Researcher: The target is a bacterial SnoaL-like protein.

Target sequence: MLTEHKAKEFAEHWIQAWNNHDIESIVSHYAGDVEYFSPFLTRLANNPHGTLRGKWALKEYLAKGLAAYPDLNFVLKNVLFGVRSIVIQYQSVNNLNASEVFEFDENGLVSRVQCHYDKW

Starting antibody Fv, each chain numbered sequentially: VH: EVQLVESGGGVVQPGGSLRLSCAASGFTGIAHYLSWIRQAPGKGLEWVSGIVVIGDLTYYRDSVKGRFTISRDNSRKTLYLQMNSLRAEDTAVYYCARIDRNNENFTIEFYWGQGTTVTVSS VL: DIVMTQTPLSLPVTPGEPASISCRSNQDLPEIAGDNFVEWYLQKPGQSPRLLIYKASNRASGVPDRFSGSGAGTDFTLRISRVEAEDVGVYYCMQRSVTSSTFGQGTKVDIK

Predicted starting complex, target first:
Amino acid sequence: MLTEHKAKEFAEHWIQAWNNHDIESIVSHYAGDVEYFSPFLTRLANNPHGTLRGKWALKEYLAKGLAAYPDLNFVLKNVLFGVRSIVIQYQSVNNLNASEVFEFDENGLVSRVQCHYDKW
Amino acid sequence: EVQLVESGGGVVQPGGSLRLSCAASGFTGIAHYLSWIRQAPGKGLEWVSGIVVIGDLTYYRDSVKGRFTISRDNSRKTLYLQMNSLRAEDTAVYYCARIDRNNENFTIEFYWGQGTTVTVSS
Amino acid sequence: DIVMTQTPLSLPVTPGEPASISCRSNQDLPEIAGDNFVEWYLQKPGQSPRLLIYKASNRASGVPDRFSGSGAGTDFTLRISRVEAEDVGVYYCMQRSVTSSTFGQGTKVDIK
Repeated sequence: MLTEHKAKEFAEHWIQAWNNHDIESIVSHYAGDVEYFSPFLTRLANNPHGTLRGKWALKEYLAKGLAAYPDLNFVLKNVLFGVRSIVIQYQSVNNLNASEVFEFDENGLVSRVQCHYDKW
Repeated sequence: EVQLVESGGGVVQPGGSLRLSCAASGFTGIAHYLSWIRQAPGKGLEWVSGIVVIGDLTYYRDSVKGRFTISRDNSRKTLYLQMNSLRAEDTAVYYCARIDRNNENFTIEFYWGQGTTVTVSS
Repeated sequence: DIVMTQTPLSLPVTPGEPASISCRSNQDLPEIAGDNFVEWYLQKPGQSPRLLIYKASNRASGVPDRFSGSGAGTDFTLRISRVEAEDVGVYYCMQRSVTSSTFGQGTKVDIK
């Protein structure tokens, strides 16, 4: 069962993995068959649908993001709790406000992500 | 003091091969992108190949695909360019370039080596 | 394929006067998180290129404030507010993509 404490712990580890630029640690949060939705897929990965599937494809995409922003440093703002899901609200690159909705599978890995930004 | 030092250039006949090396020393930042840029005599700069370090993703300009291979050896802190099936138009000074993240202030740092000369002539 | 076209290709200057170099892309460059991934370099005679501007408008460390960059979409400009004798060399714009990069042809800046 996802508790408030575990949800906050997950969010802190996720932010730390990004700020360490540790691609293996970042992708370790995701299920092998993860579904990933982001408007940045259209611009950074030439993916007009804004969606991808699979941890390997996600890893490649996220590595491109880290290469584009070597100065990336996320600031955690808030964690919201849902049914087998959380929202992580954070300050992204270029002071963007970002919200990502994470849905978890039975093993506690992220099975689906919906990324939102106030600009892009 | 940070340094990027290229080596391995020389004179070679068309169809020949060379392996360029770029040794990195003195860096405290984390490399994110490594690349080769060339400049033919009296001409402008031309990007040849790059590697996204974090994902080991390699990319090439179309005119060198299948002939050139970019690689790195993390233990030796060295970037390589294996150049096969060389042509006269590959004659150039080859520069190594590097983009780092500074771990103290999270700024982006750009570095270039001094270049090594490749001449392809009969 | 992205092509970056610089104008002018040769720019004679008088010290103390402003100068400007244009760089145009043949297609809209993607704006990612509000950034335009265009760089400007100076190559002085006999030297390796030196970064002046990154992400279209950010001065690199140690670059004098007389250098500035601007632009979006297809049109990018490097400006030198007051040219100095040490500014002689060839200036290049470059679009940076994760998968490839493309330089302009260069602009040779010389003292009249």

Modeller: All structures and binding outcomes here are computed, not measured.

Researcher: Round 1 is H:Tyr59 to Pro and H:Phe106 to Val. The tyrosine has no steady contact; the phenylalanine rests on the target's Asn73. Does predicted binding drop?

Modeller: No, it holds steady, and the starting design remains the current lead. H:Val106 still meets Asn73, so that contact apparently needs no ring.

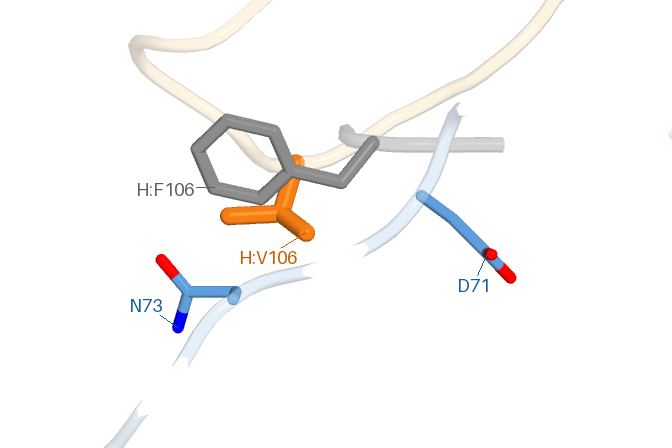
H:Phe106 to Val near Asp71 and Asn73, with the old side chain gray, the new orange and target residues (unprefixed throughout) blue. Only one of the repeated predictions is pictured each time, with dashes for its possible hydrogen bonds; some don't hold up in repeat predictions, and the text doesn't count them.

Researcher: Round 2 is H:Leu57 to Pro, H:Ile99 to Lys and L:Asp35 to Gln. The leucine makes no lasting contact, the isoleucine grazes Pro70, and the aspartate hydrogen-bonds to Tyr69 and Asn94. Is predicted binding impaired?

Modeller: Yes, severely. No reliable pose emerges, so contacts cannot say which mutation is responsible.

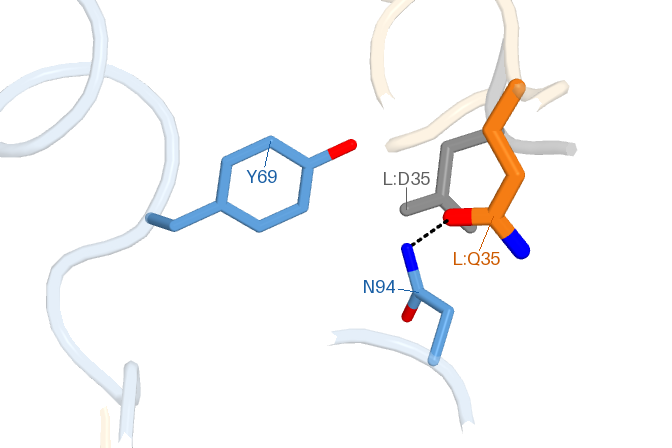
L:Asp35 to Gln, with Tyr69 and Asn94.

Researcher: Round 3 is H:Val52 to Ile and H:Thr107 to Gly. The valine sits against Ala67; the threonine has no stable contact. Better binder, worse or equivalent?

Modeller: Better, by prediction, and both mutations enter the current lead. The longer H:Ile52 also reaches Lys64, while H:Arg101 gains hydrogen bonds to His21 and the backbones of Pro70 and Leu72. Glycine may let CDR-H3 settle, though neither mutation is isolated.

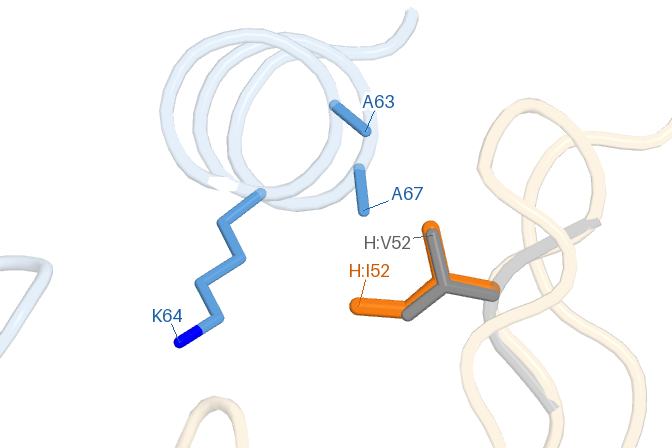
H:Val52 to Ile, with Ala63, Lys64 and Ala67.

Researcher: Round 4 is H:Ile52 to Val, L:Ile32 to Thr and L:Asp35 to Met. Besides the H:Ile52 and L:Asp35 contacts just described, L:Ile32 touches Arg43 and Leu44. Tighter or looser?

Modeller: Much looser in the prediction, and the pose shifts. H:Val52 loses Lys64, L:Thr32 leaves Leu44, and L:Met35 lies against Leu44 and the Lys64 helix. Methionine cannot replace aspartate's hydrogen bonds, which may contribute.

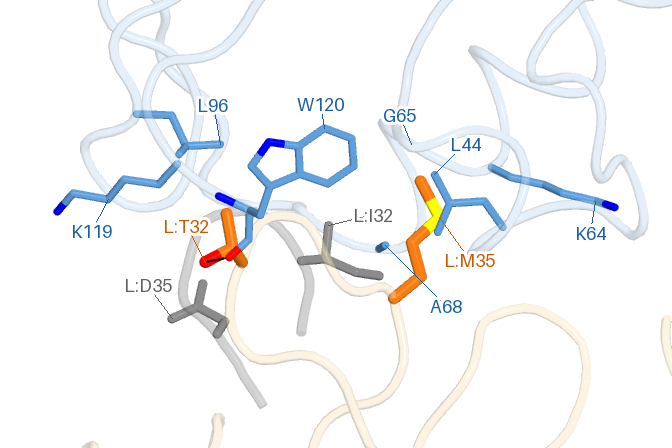
L:Ile32 to Thr and L:Asp35 to Met near Leu44, Lys64 and Trp120, with the old binder laid onto the new pose.

Researcher: Round 5 is H:Arg101 to Trp and H:Phe106 to His. The arginine bonds to His21 and the Asn19, Pro70 and Leu72 backbones; the phenylalanine touches Asn73. Does the binder attach better?

Modeller: No, it is predicted to attach far less well, with no trustworthy pose. Tryptophan probably cannot reproduce arginine's spread of hydrogen-bond donors.

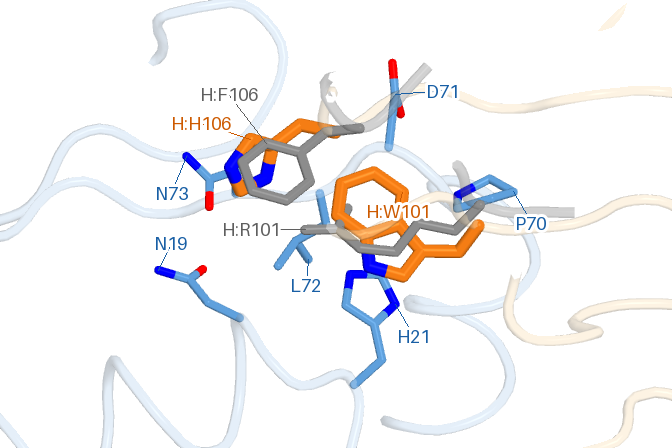
H:Arg101 to Trp and H:Phe106 to His laid onto the earlier pose, near His21, Pro70 and Asn73.

Researcher: Round 6 is H:Phe106 to Leu and L:Val98 to Arg. They currently touch Asn73 and Lys64, respectively. A step backward?

Modeller: Yes, predicted binding worsens sharply. H:Leu106 only brushes Asp71, and L:Arg98 only Asn46. A long cation may be unwelcome beside Lys64.

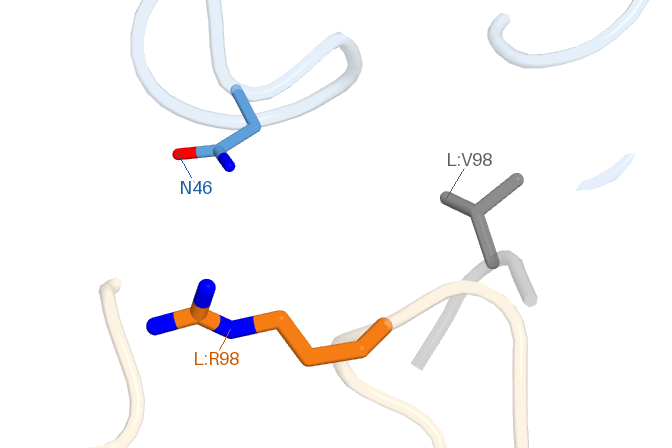
L:Val98 to Arg near Asn46, with the old binder laid onto the new pose.

Researcher: Round 7 is L:Ala33 to Val, L:Phe37 to Ser and L:Val98 to Ile. The alanine touches Phe40 and bonds through its backbone to Asn94, the phenylalanine covers Ala68 and Tyr69, and the valine meets Lys64. Does predicted binding drop?

Modeller: Yes, steeply, and the binder shifts. L:Val33 bonds to Arg43 instead, L:Ile98 adds Ala68, and L:Ser37 loses hold, probably too small to replace the ring.

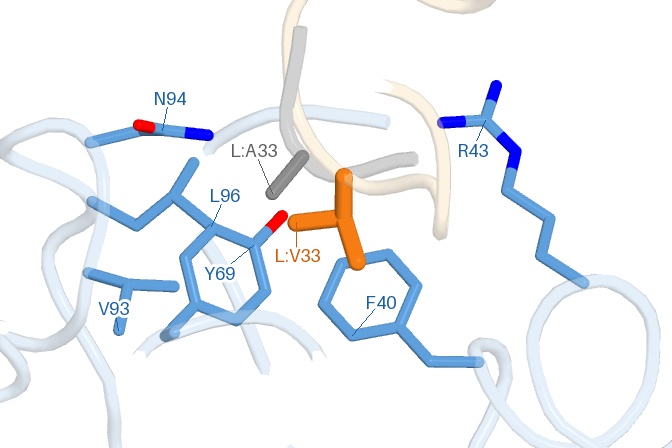
L:Ala33 to Val, with Phe40, Arg43 and Asn94.

Researcher: Round 8 is H:Ile54 to Val, H:Phe106 to Leu and L:Phe37 to Thr. The isoleucine touches Ile23 and Leu66; the rings sit as before. Is predicted binding impaired?

Modeller: Yes, badly. Both heavy-chain replacements keep their partners, but L:Thr37 leaves Ala68 and Tyr69. The pose shifts again, strengthening the suspicion that L:Phe37 helps seat the binder.

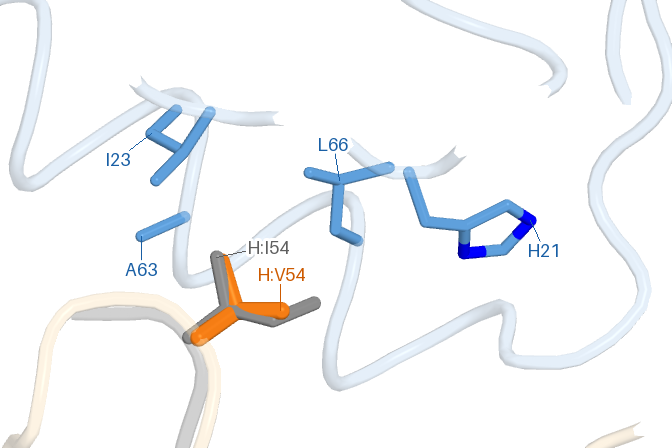
H:Ile54 to Val, with Ile23, Ala63 and Leu66.

Researcher: Round 9 is H:Phe106 to Arg, L:Pro30 to Leu and L:Lys55 to Arg. The phenylalanine meets Asn73, the proline has no steady partner, and the lysine touches Tyr69 and bonds to Ala68's backbone. Better, worse or equivalent?

Modeller: A better predicted binder, which becomes the current lead. H:Arg106 hydrogen-bonds to Asn73, L:Leu30 rests on Arg43, and L:Arg55 forms a salt bridge with Asp71. The arginines plausibly suit this polar, acidic loop, but the credit cannot be divided.

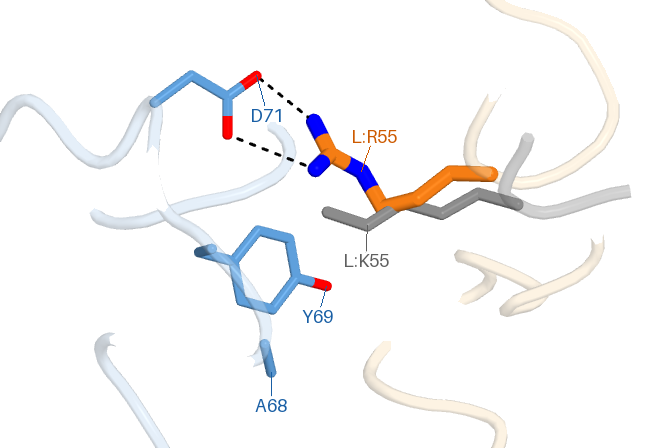
L:Lys55 to Arg, with Ala68, Tyr69 and Asp71.

Researcher: Round 10 is H:Gly55 to Phe, L:Ile32 to Asn and L:Tyr54 to Trp. The glycine skims Ala63, the isoleucine nestles against Phe40, Leu44 and Tyr69, and the framework tyrosine grazes Asp71. Tighter or looser?

Modeller: Far looser, as modelled. H:Phe55 spreads from Trp56 to Ala63 and L:Trp54 leans on Asp71, but L:Asn32 merely brushes Arg43. Abandoning the hydrophobic patch may outweigh those additions.

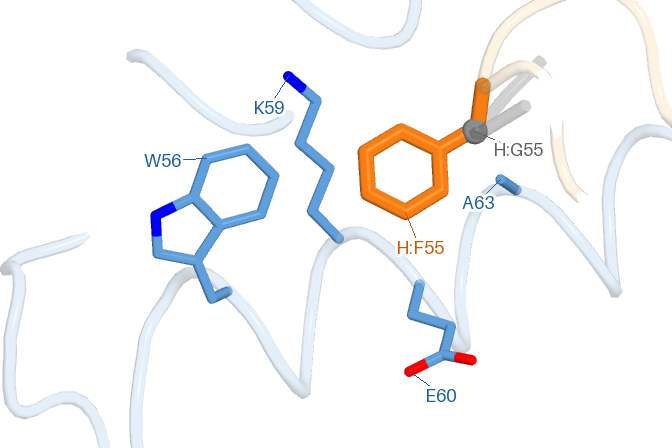
H:Gly55 to Phe, with Trp56, Lys59, Glu60 and Ala63.

Researcher: Round 11 is H:His32 to Phe and H:Tyr59 to Trp. The histidine bonds to His21 and touches Leu66 and Pro70; the tyrosine just reaches Lys64. Does it attach better?

Modeller: No, predicted attachment is much weaker. H:Trp59 lies against Lys64, and H:Phe32 keeps its neighbours but cannot hydrogen-bond to His21. That loss may matter, though it is not isolated.

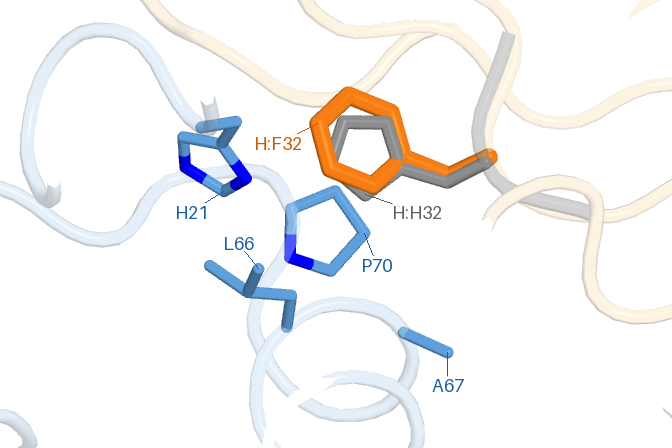
H:His32 to Phe, with His21, Leu66 and Pro70.

Researcher: Round 12 is H:His32 to Lys, H:Gly55 to Ala and L:Ala33 to Tyr. The heavy-chain pair sit as before; L:Ala33 touches Leu96 and bonds to Asn94. A step backward?

Modeller: Yes, predicted binding worsens. H:Lys32 keeps the His21 bond but loses Leu66, and H:Ala55 changes little. L:Tyr33 reaches Phe40, Tyr61 and Tyr117 while heavy-chain contacts slip, so its bulk may unseat the binder.

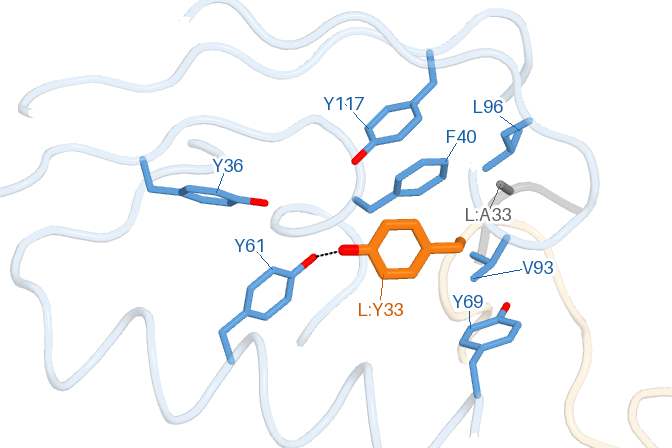
L:Ala33 to Tyr among Phe40, Tyr61 and Tyr117, with the old binder laid onto the new pose.

Researcher: Round 13 is H:Ile54 to Val, H:Arg106 to Ser and L:Val98 to Gly. The isoleucine touches Ile23, Ala63 and Leu66, the arginine bonds to Asn73, and the valine meets Leu44 and Lys64. Does predicted binding drop?

Modeller: Yes, it drops. H:Val54 loses Leu66, H:Ser106 falls short of Asn73, and L:Gly98 loses both partners. Together they probably give up too much reach.

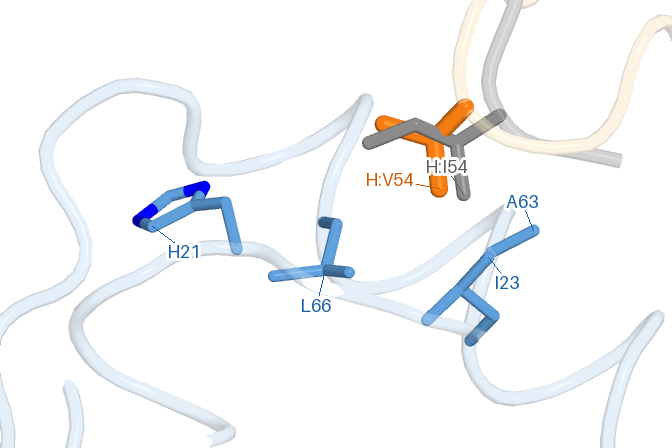
H:Ile54 to Val, with His21, Ile23, Ala63 and Leu66.

Researcher: Round 14 is H:Ala31 to Val, H:Leu34 to Met and H:Ile54 to Gly. Only the isoleucine has steady contacts, with Ile23, Ala63 and Leu66. Is predicted binding impaired?

Modeller: Not at all; it's enhanced, and all three join the current lead. H:Val31 and H:Met34 make no lasting contact, H:Gly54 only skims the surface, and H:Ile52 gains Ala63. The contacts hardly explain it, but bulk at H:54 appears dispensable.

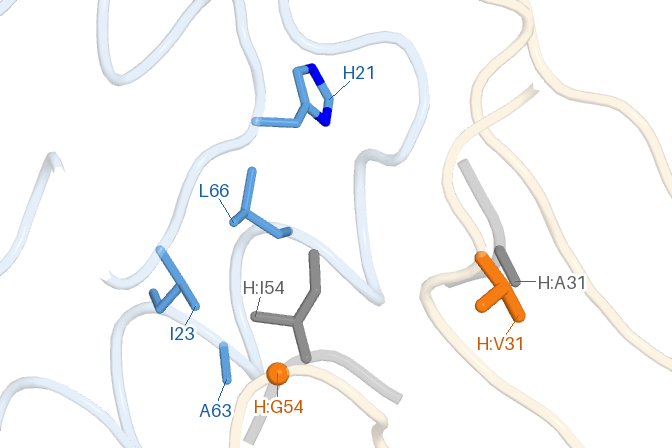
H:Ile54 to Gly and H:Ala31 to Val, with His21, Ile23, Ala63 and Leu66.

Researcher: Round 15 is H:Ile30 to Thr, H:Arg101 to Ile and H:Gly107 to Met. The isoleucine grazes Asn20 and His21, the arginine bonds to Asn19, His21 and Leu72, and the glycine brushes Pro70 and Asp71. Better, worse or equivalent?

Modeller: Far worse, by prediction. H:Thr30 and H:Met107 find no partner, and H:Ile101 touches Pro70 and Asp71 without hydrogen bonds. H:Arg106 takes over the Asn19 and Leu72 backbone bonds, apparently without compensating.

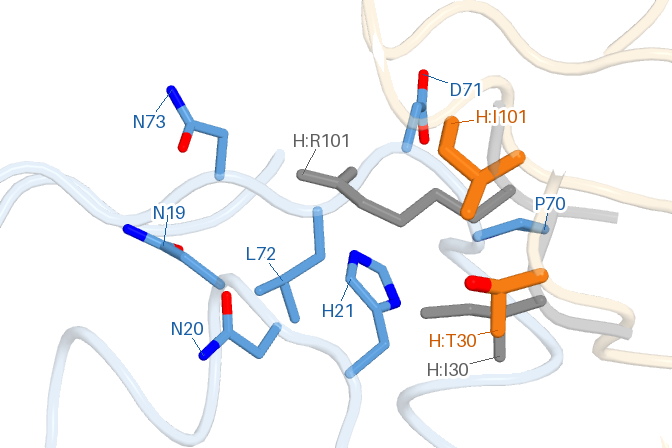
H:Arg101 to Ile and H:Ile30 to Thr, with Asn19, His21, Pro70 and Leu72.

Researcher: Round 16 is H:Ile52 to Tyr, H:Ile99 to Met and H:Gly107 to His. H:Ile52 spans Ala63, Lys64 and Ala67, H:Ile99 touches Pro70, and the glycine sits as before. Tighter or looser?

Modeller: Looser, as computed. H:Tyr52 loses Ala63, H:Met99 adds Ala67, and H:His107 finds no partner. H:Arg101 loses its Leu72 bond, perhaps because added bulk disturbs CDR-H3.

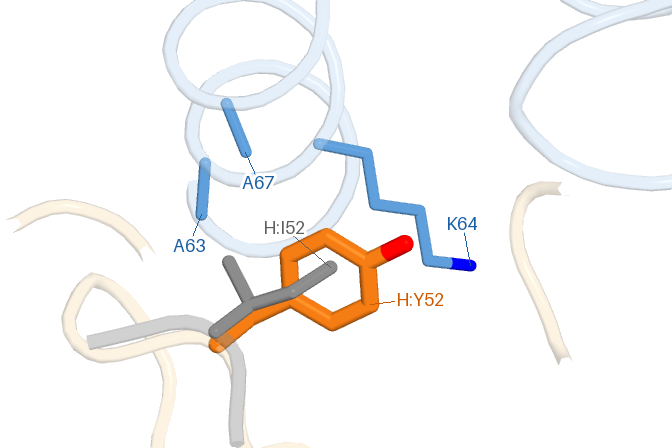
H:Ile52 to Tyr, with Ala63, Lys64 and Ala67.

Researcher: Which design is best overall, and what does this target want?

Modeller: The round 14 design, which also carries the mutations of rounds 3 and 9. It is predicted to bind far better than the start, with a confidently modelled interface.

Final sequence: VH: EVQLVESGGGVVQPGGSLRLSCAASGFTGIVHYMSWIRQAPGKGLEWVSGIIVGGDLTYYRDSVKGRFTISRDNSRKTLYLQMNSLRAEDTAVYYCARIDRNNENRGIEFYWGQGTTVTVSS VL: DIVMTQTPLSLPVTPGEPASISCRSNQDLLEIAGDNFVEWYLQKPGQSPRLLIYRASNRASGVPDRFSGSGAGTDFTLRISRVEAEDVGVYYCMQRSVTSSTFGQGTKVDIK

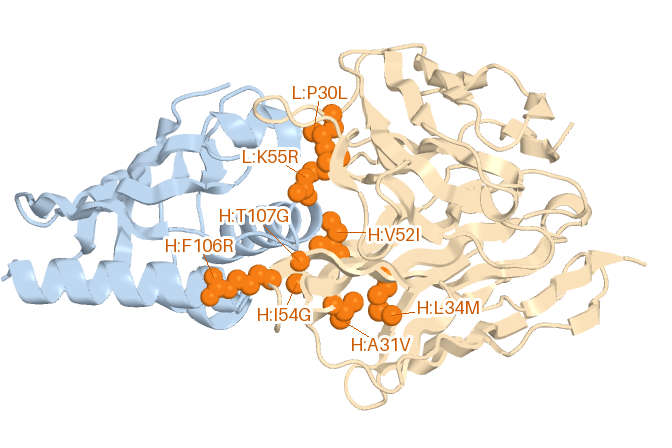
The final complex, target pale blue and binder pale orange, with side chains that differ from the start as orange spheres.

Modeller: Since mutations came in groups, individual preferences are inferences. Around the target's His21 and its Pro70 to Asn73 loop, the predictions favor hydrogen-bond donors: H:Arg101, H:His32 and L:Arg55, which pairs with Asp71. H:Arg106 suits Asn73, though phenylalanine and valine also serve.

They favor medium aliphatic side chains at H:Ile52 and L:Val98 along the Lys64 helix, and at L:Ile32 against Phe40 and Leu44. Tyr69 is best flanked by the L:Phe37 ring and by L:Asp35, which also bonds to Asn94.

Small residues suit H:54, H:107 and L:33. The predictions discourage replacing H:Arg101, putting small polar residues at L:32 or L:37, and adding large rings merely to gain contact.